Substitutions in a nanobody against the ribonuclease P protein

The starting design is a nanobody (VHH) directed at the protein component of bacterial ribonuclease P, the enzyme that trims the 5′ end of precursor tRNA. All structures and binding outcomes here are computed predictions, and none comes from an experiment.

Target sequence: MLAKYYKLNIAEFIKKRPSFVKKGPFFAVKIAANGLSYSRFGVVVGKKVNKRATERNKIKRIFYEAIRVRNLQNIAGNDVLIIVYPEINQFAREEVIKAVKGYEFV

Starting design: QVQLVESGGGLVQAGGSLRLSCAASGFTSSISQMNWFRRAPGKEREFVAAIRWSGGITFYTDSVQGRFTISRDHAKNTVSLQMNSLRPEDTAVYYCAAAVTIGGVVDIYWGQGTRVTVSA

Backbone model:
């Protein structure tokens, strides 16, 4: 699990204008400068993706674990918001994990 | 290993300009981002600017936005920081740092630093 220190305050982030936006196969990535020596990450999974909170949290953990294993927080200066879309439901769980583990979030 | 050597520091009066340079050598093909940090006397190291090595997207801390410009030269494996409208508060040792991805894992490499002094 990615440590709390590297998790983004999503409520504060949405008040900012992102400096960069990019897309994955079932998510969007919004990036803003944070002025820190590291990056922070937040993952949003809405009820349109899955009605059950336990399932939404499992999806979030796929992203956070991929970030933690790769030490992506070590790239300085980025606040990164990942927004998951319902299109994730069109993929097998193995495909989701593979796509997330290989994606360049920063 | 990636080795980073900074240059261009010095003494300048407030309102002046300096250009810092950082040359990278070693496993430079694995560099994903180049950064400038600074440490003022008695303070923690703080982020200044970053540039993605591919694509060239830049990031700046708020206090330098509009005054500092980070740029890269792929052919020379260098990153530069153009510092304009310098203020006494910009006085610090400036460090180059590289984010390097090897085997899917990101590590940070640091240069030795170059001193910038801005006099009133």

Residues are numbered sequentially along each chain, not by an antibody scheme, and belong to the binder unless identified as the target's. Both chains have a V106.

In CDR3, binder V106 lies against target N71, L72 and I75 and makes backbone hydrogen bonds with target R70 and N74, while I108 rests on target N74. In CDR1, Q33 meets target I75 and hydrogen-bonds to the backbone of target A76. Framework residues F37 and F47 cover the target's G35–S37 loop, with F47 also reaching target A76. In CDR2, I57 sits against target F20 and F59 against target A33 and N78. R52 forms a salt bridge with target E104 and leans on target V106, hydrogen-bonding to its backbone.

Predicted binding by the V106→D variant trails far behind that of the starting design. The valine fits among target N71, L72 and I75, whereas the aspartate variant cannot be placed reliably on the target. A likely reason is the cost of stripping water from a carboxylate beside leucine and isoleucine side chains.

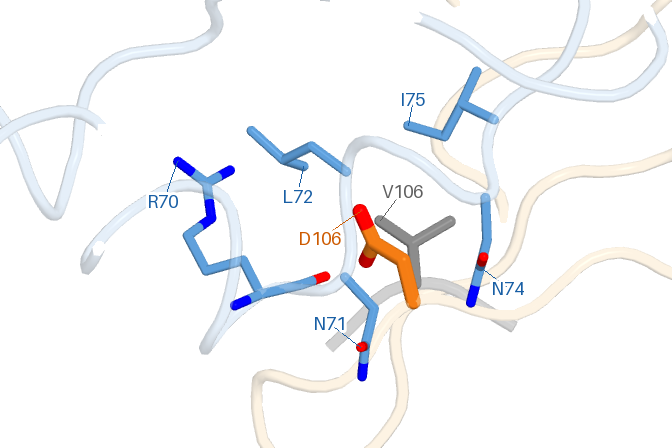
Binder V106→D with target R70, N71, L72, N74 and I75, showing the old side chain in gray, the new one in orange and target residues in blue. Here and below, any dashes link polar atoms that lie close in one sampled model; the text counts only contacts that most of the models share.

In the N35→R variant, modelled recognition of the target is poorer. This CDR1 asparagine only grazes target A76, and with arginine no dependable bound arrangement emerges. There may be too little room here for a long, charged side chain.

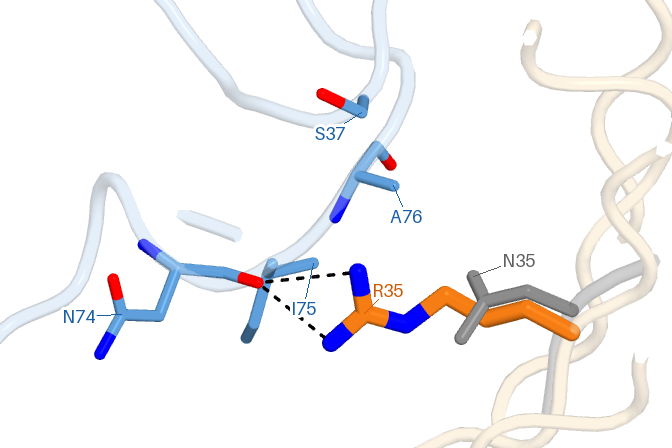
Binder N35→R with target S37, N74, I75 and A76.

The binder carrying A99→I is predicted to underperform the starting design by a wide margin. The CDR3 alanine makes light contact with target I75, and the isoleucine variant has no well-defined placement. Both residues are nonpolar, so the added bulk and branching are the probable trouble.

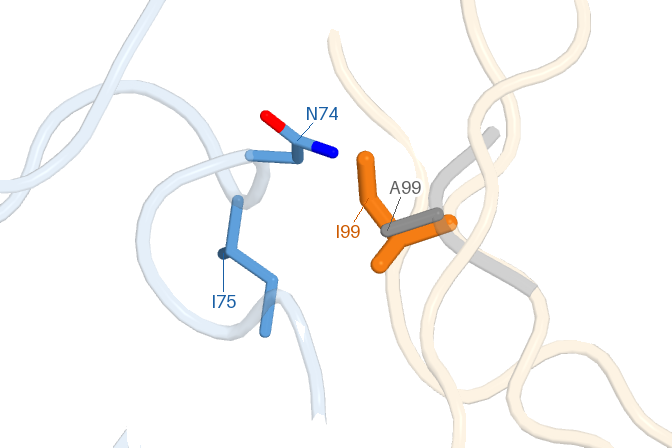
Binder A99→I with target N74 and I75.

Computationally, the binder carrying R52→V binds less favorably than the starting design. Valine's side chain can supply neither the salt bridge to target E104 nor the hydrogen bond to the backbone of target V106, and the variant's position on the target is uncertain. A branched hydrocarbon may be a poor neighbor for these polar groups.

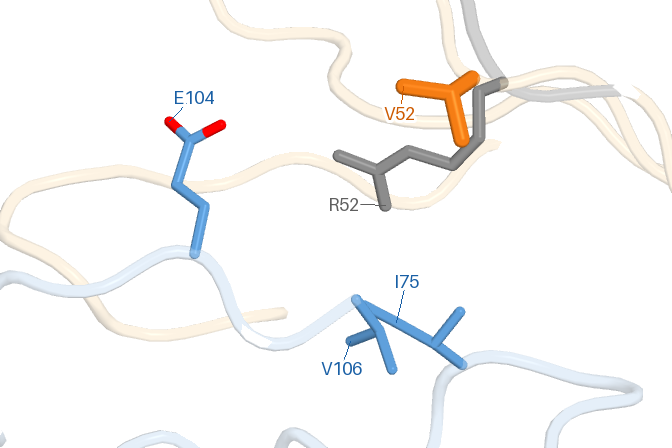
Binder R52→V with target I75, E104 and V106.

Here T101→V keeps predicted binding about steady. Neither side chain at this CDR3 position holds a lasting contact with the target, so exchanging a hydroxyl for a methyl has little to act on. The threonine stays.

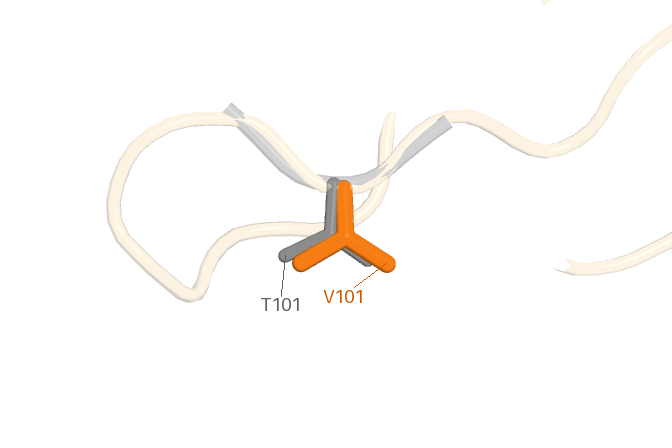
Binder T101→V, with no target residue near enough to draw.

Binding by the V106→Y variant is expected to fall short of the starting design's. Valine's fit beside target L72 and I75 gives way to a complex that cannot be modelled with confidence. The ring may be too large to let the binder backbone approach target R70 and N74.

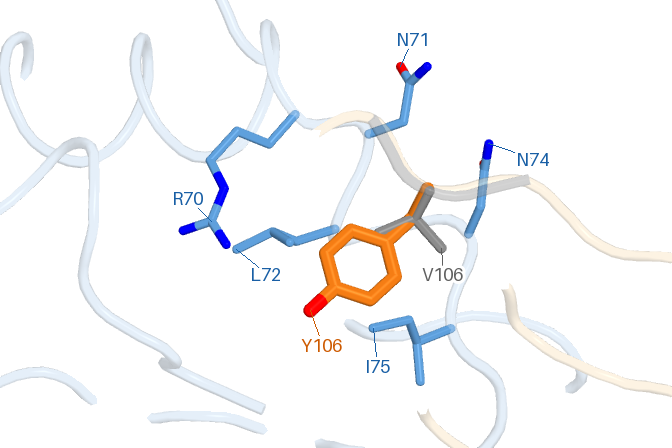
Binder V106→Y with target R70, N71, L72, N74 and I75.

In the V106→W variant, predicted recognition is also poorer than in the starting design, and again no reliable placement is found. Tryptophan offers plenty of nonpolar surface, so hydrophobicity alone seems insufficient. Together, aspartate, tyrosine and tryptophan suggest that this site suits a side chain that is both compact and nonpolar.

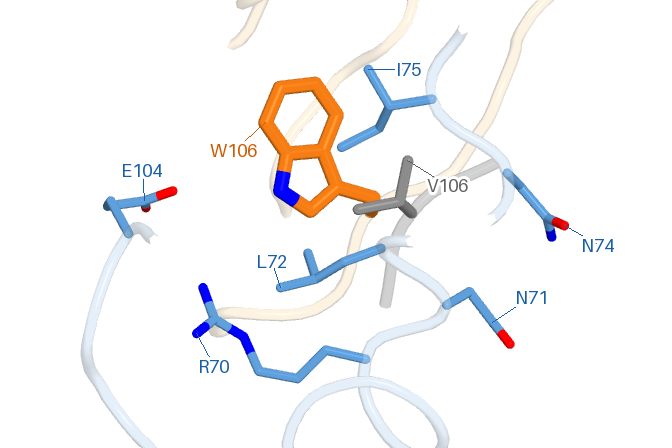
Binder V106→W with target R70, N71, L72, N74, I75 and E104.

The binder carrying S32→I and G104→Y outperforms the starting design in predicted binding. In CDR1, serine only brushes target I75, while isoleucine settles against it, pairing two aliphatic side chains. In CDR3, a faint contact with target R70 becomes a backbone hydrogen bond. This variant alone cannot divide the credit, and both substitutions are carried forward in the best design so far.

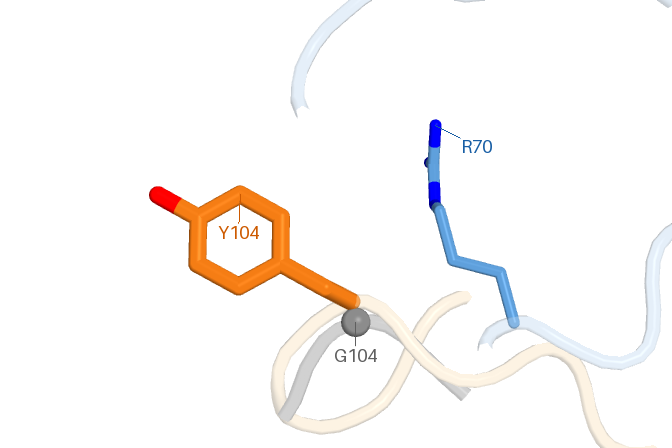
Binder G104→Y with target R70.

Per the model, binding after R52→N moves upward relative to the best design so far. In that design the arginine still contacts target V106 and bonds to its backbone, but shows no salt bridge to target E104. Asparagine keeps only a slight touch on target V106, so the contacts do not explain the gain. Given the valine result, a small polar residue may suit this spot, although the two are tested in different backgrounds. N52 is kept.

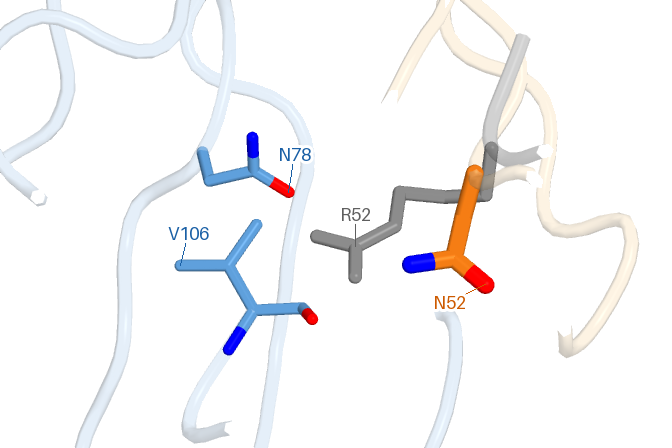
Binder R52→N with target N78 and V106.

I57→R raises computed binding further. Isoleucine lies against target F20 alone, while arginine keeps that contact, extends to target I31 and hydrogen-bonds to target N78. Its long hydrocarbon stem and polar tip plausibly suit these target strands, where nonpolar side chains sit beside an amide. R57 joins the best design so far.

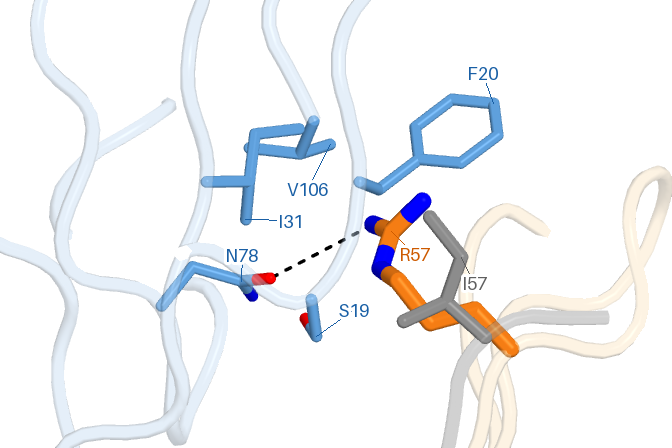
Binder I57→R with target S19, F20, I31, N78 and V106.

Predicted binding by the variant with N52→K and V105→A trails that of the best design so far. Lysine restores a hydrogen bond to the backbone of target V106. In CDR3, A105 rests on target R70, which valine only skims, and Y104 gains contact with target V69. However, R57 loses target I31 and its bond to target N78, and F59 loses target G77. These losses may outweigh the gains, but neither substitution can be singled out, and both are dropped.

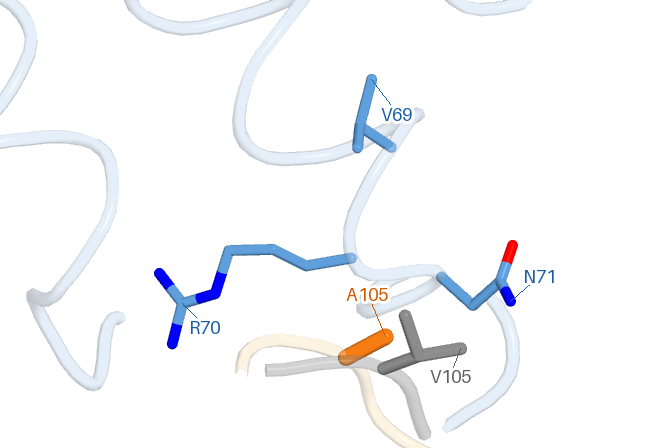
Binder V105→A with target V69, R70 and N71.

In the Y104→G variant, modelled recognition is essentially intact. Contact with target R70 fades and R57 loses its hydrogen bond to target N78, so neither the ring nor that bond appears essential. By inference, I32 is the likelier source of the earlier paired gain. The best design so far retains Y104.

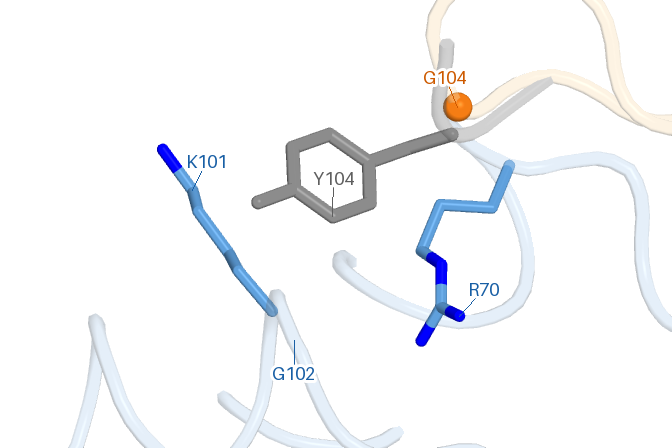
Binder Y104→G with target R70, K101 and G102.

The binder carrying Y104→F and I108→L is predicted to perform far below the best design so far. F104 only brushes target V69 and R70, and L108 trades isoleucine's close fit on target N74 for glancing contacts with target S37, N74 and A76. Binder V106 gains a backbone hydrogen bond to target N74, but Q33 loses the bond it has by now formed to target N78, and R57 loses target I31. Since position 104 tolerates glycine, the altered branching at 108 is the stronger suspect, though it is not tested alone.

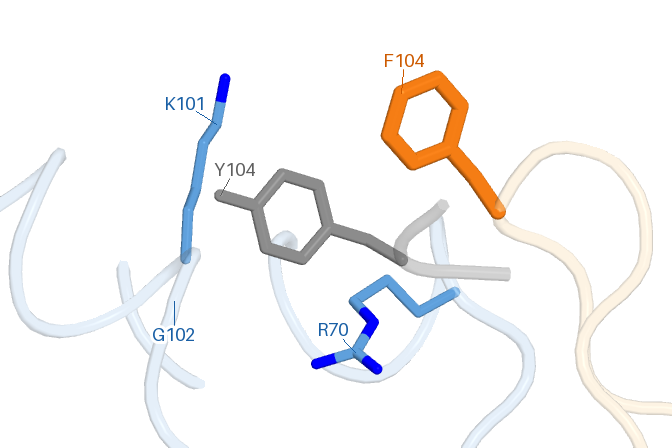
Binder Y104→F with target R70, K101 and G102.

Computationally, the I32→F variant binds much less favorably than the best design so far. Phenylalanine still meets target I75 and also reaches target V106. Yet neighboring Q33 loses both target I75 and its bond to target N78, and F37 parts from target A76. The larger ring seems to win its extra contact by displacing other parts of the interface.

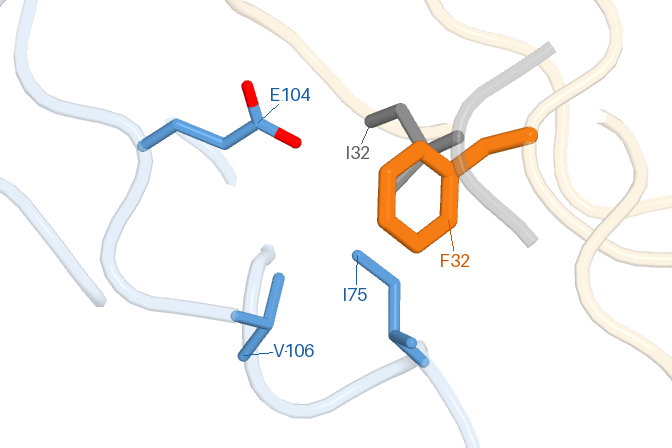
Binder I32→F with target I75, E104 and V106.

Here S54→N sharply lowers predicted binding. This CDR2 serine lightly touches target E104, whereas asparagine finds no stable partner. Elsewhere Q33 gains target A76, F47 gains target S37 and R57 bonds to target S19. In exchange, Q33 loses its bond to target N78, F37 loses target A76 and R57 leaves target F20. This pattern suggests that a small change in the loop alters how the whole binder sits.

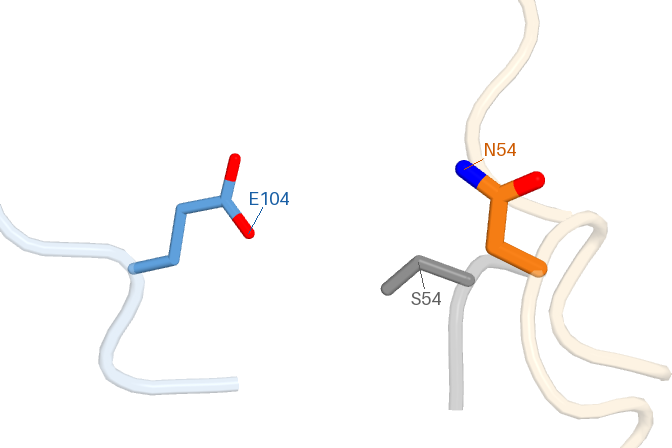
Binder S54→N with target E104.

Per the model, binding after G55→S moves upward relative to the best design so far. The CDR2 glycine has no persistent target contact, and serine just reaches target F20. So light a touch hardly explains the gain, though replacing a flexible glycine may steady the loop. S55 is kept.

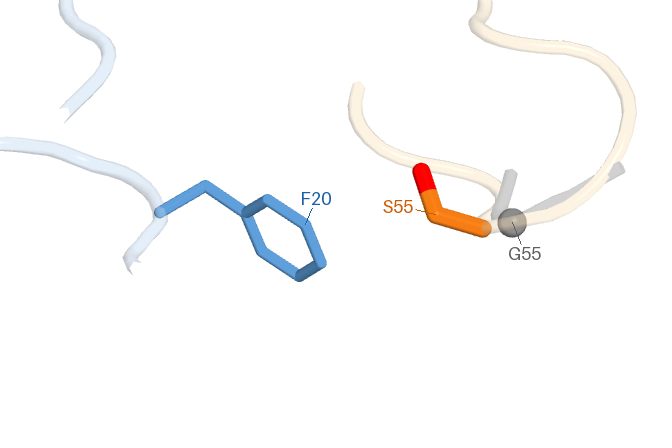
Binder G55→S with target F20.

The best design overall carries S32→I, R52→N, G55→S, I57→R and G104→Y. Its predicted binding is far better than that of the starting design, and its interface is modelled with confidence.

Final design: QVQLVESGGGLVQAGGSLRLSCAASGFTSSIIQMNWFRRAPGKEREFVAAINWSSGRTFYTDSVQGRFTISRDHAKNTVSLQMNSLRPEDTAVYYCAAAVTIGYVVDIYWGQGTRVTVSA

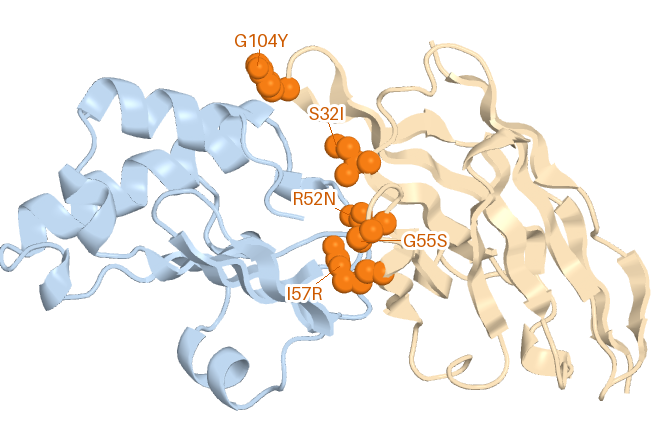
The whole final complex, with the target in pale blue, the binder in pale orange and side chains that differ from the start as orange spheres.

The predictions favor a binder that surrounds target I75 with modestly sized nonpolar side chains: isoleucine at 32, alanine at 99 and valine at 106. Q33 joins this cluster and hydrogen-bonds to target A76 and N78. CDR3 makes backbone hydrogen bonds with target R70, where the ring at binder position 104 appears optional, and isoleucine at 108 is the safer choice against target N74. The aromatic F37, F47 and F59 cover the target's G35–S37 loop, A33 and A76–N78, although no variant tests them.

In CDR2, the predictions favor arginine at 57, spanning target F20, I31 and N78, supported by small polar residues: asparagine at 52 and serine at 54 and 55. They disfavor an acidic or large aromatic residue at binder position 106, phenylalanine at 32, arginine at 35, valine at 52, asparagine at 54 and isoleucine at 99. They also argue against adding a local contact at the expense of those that Q33 and R57 already make.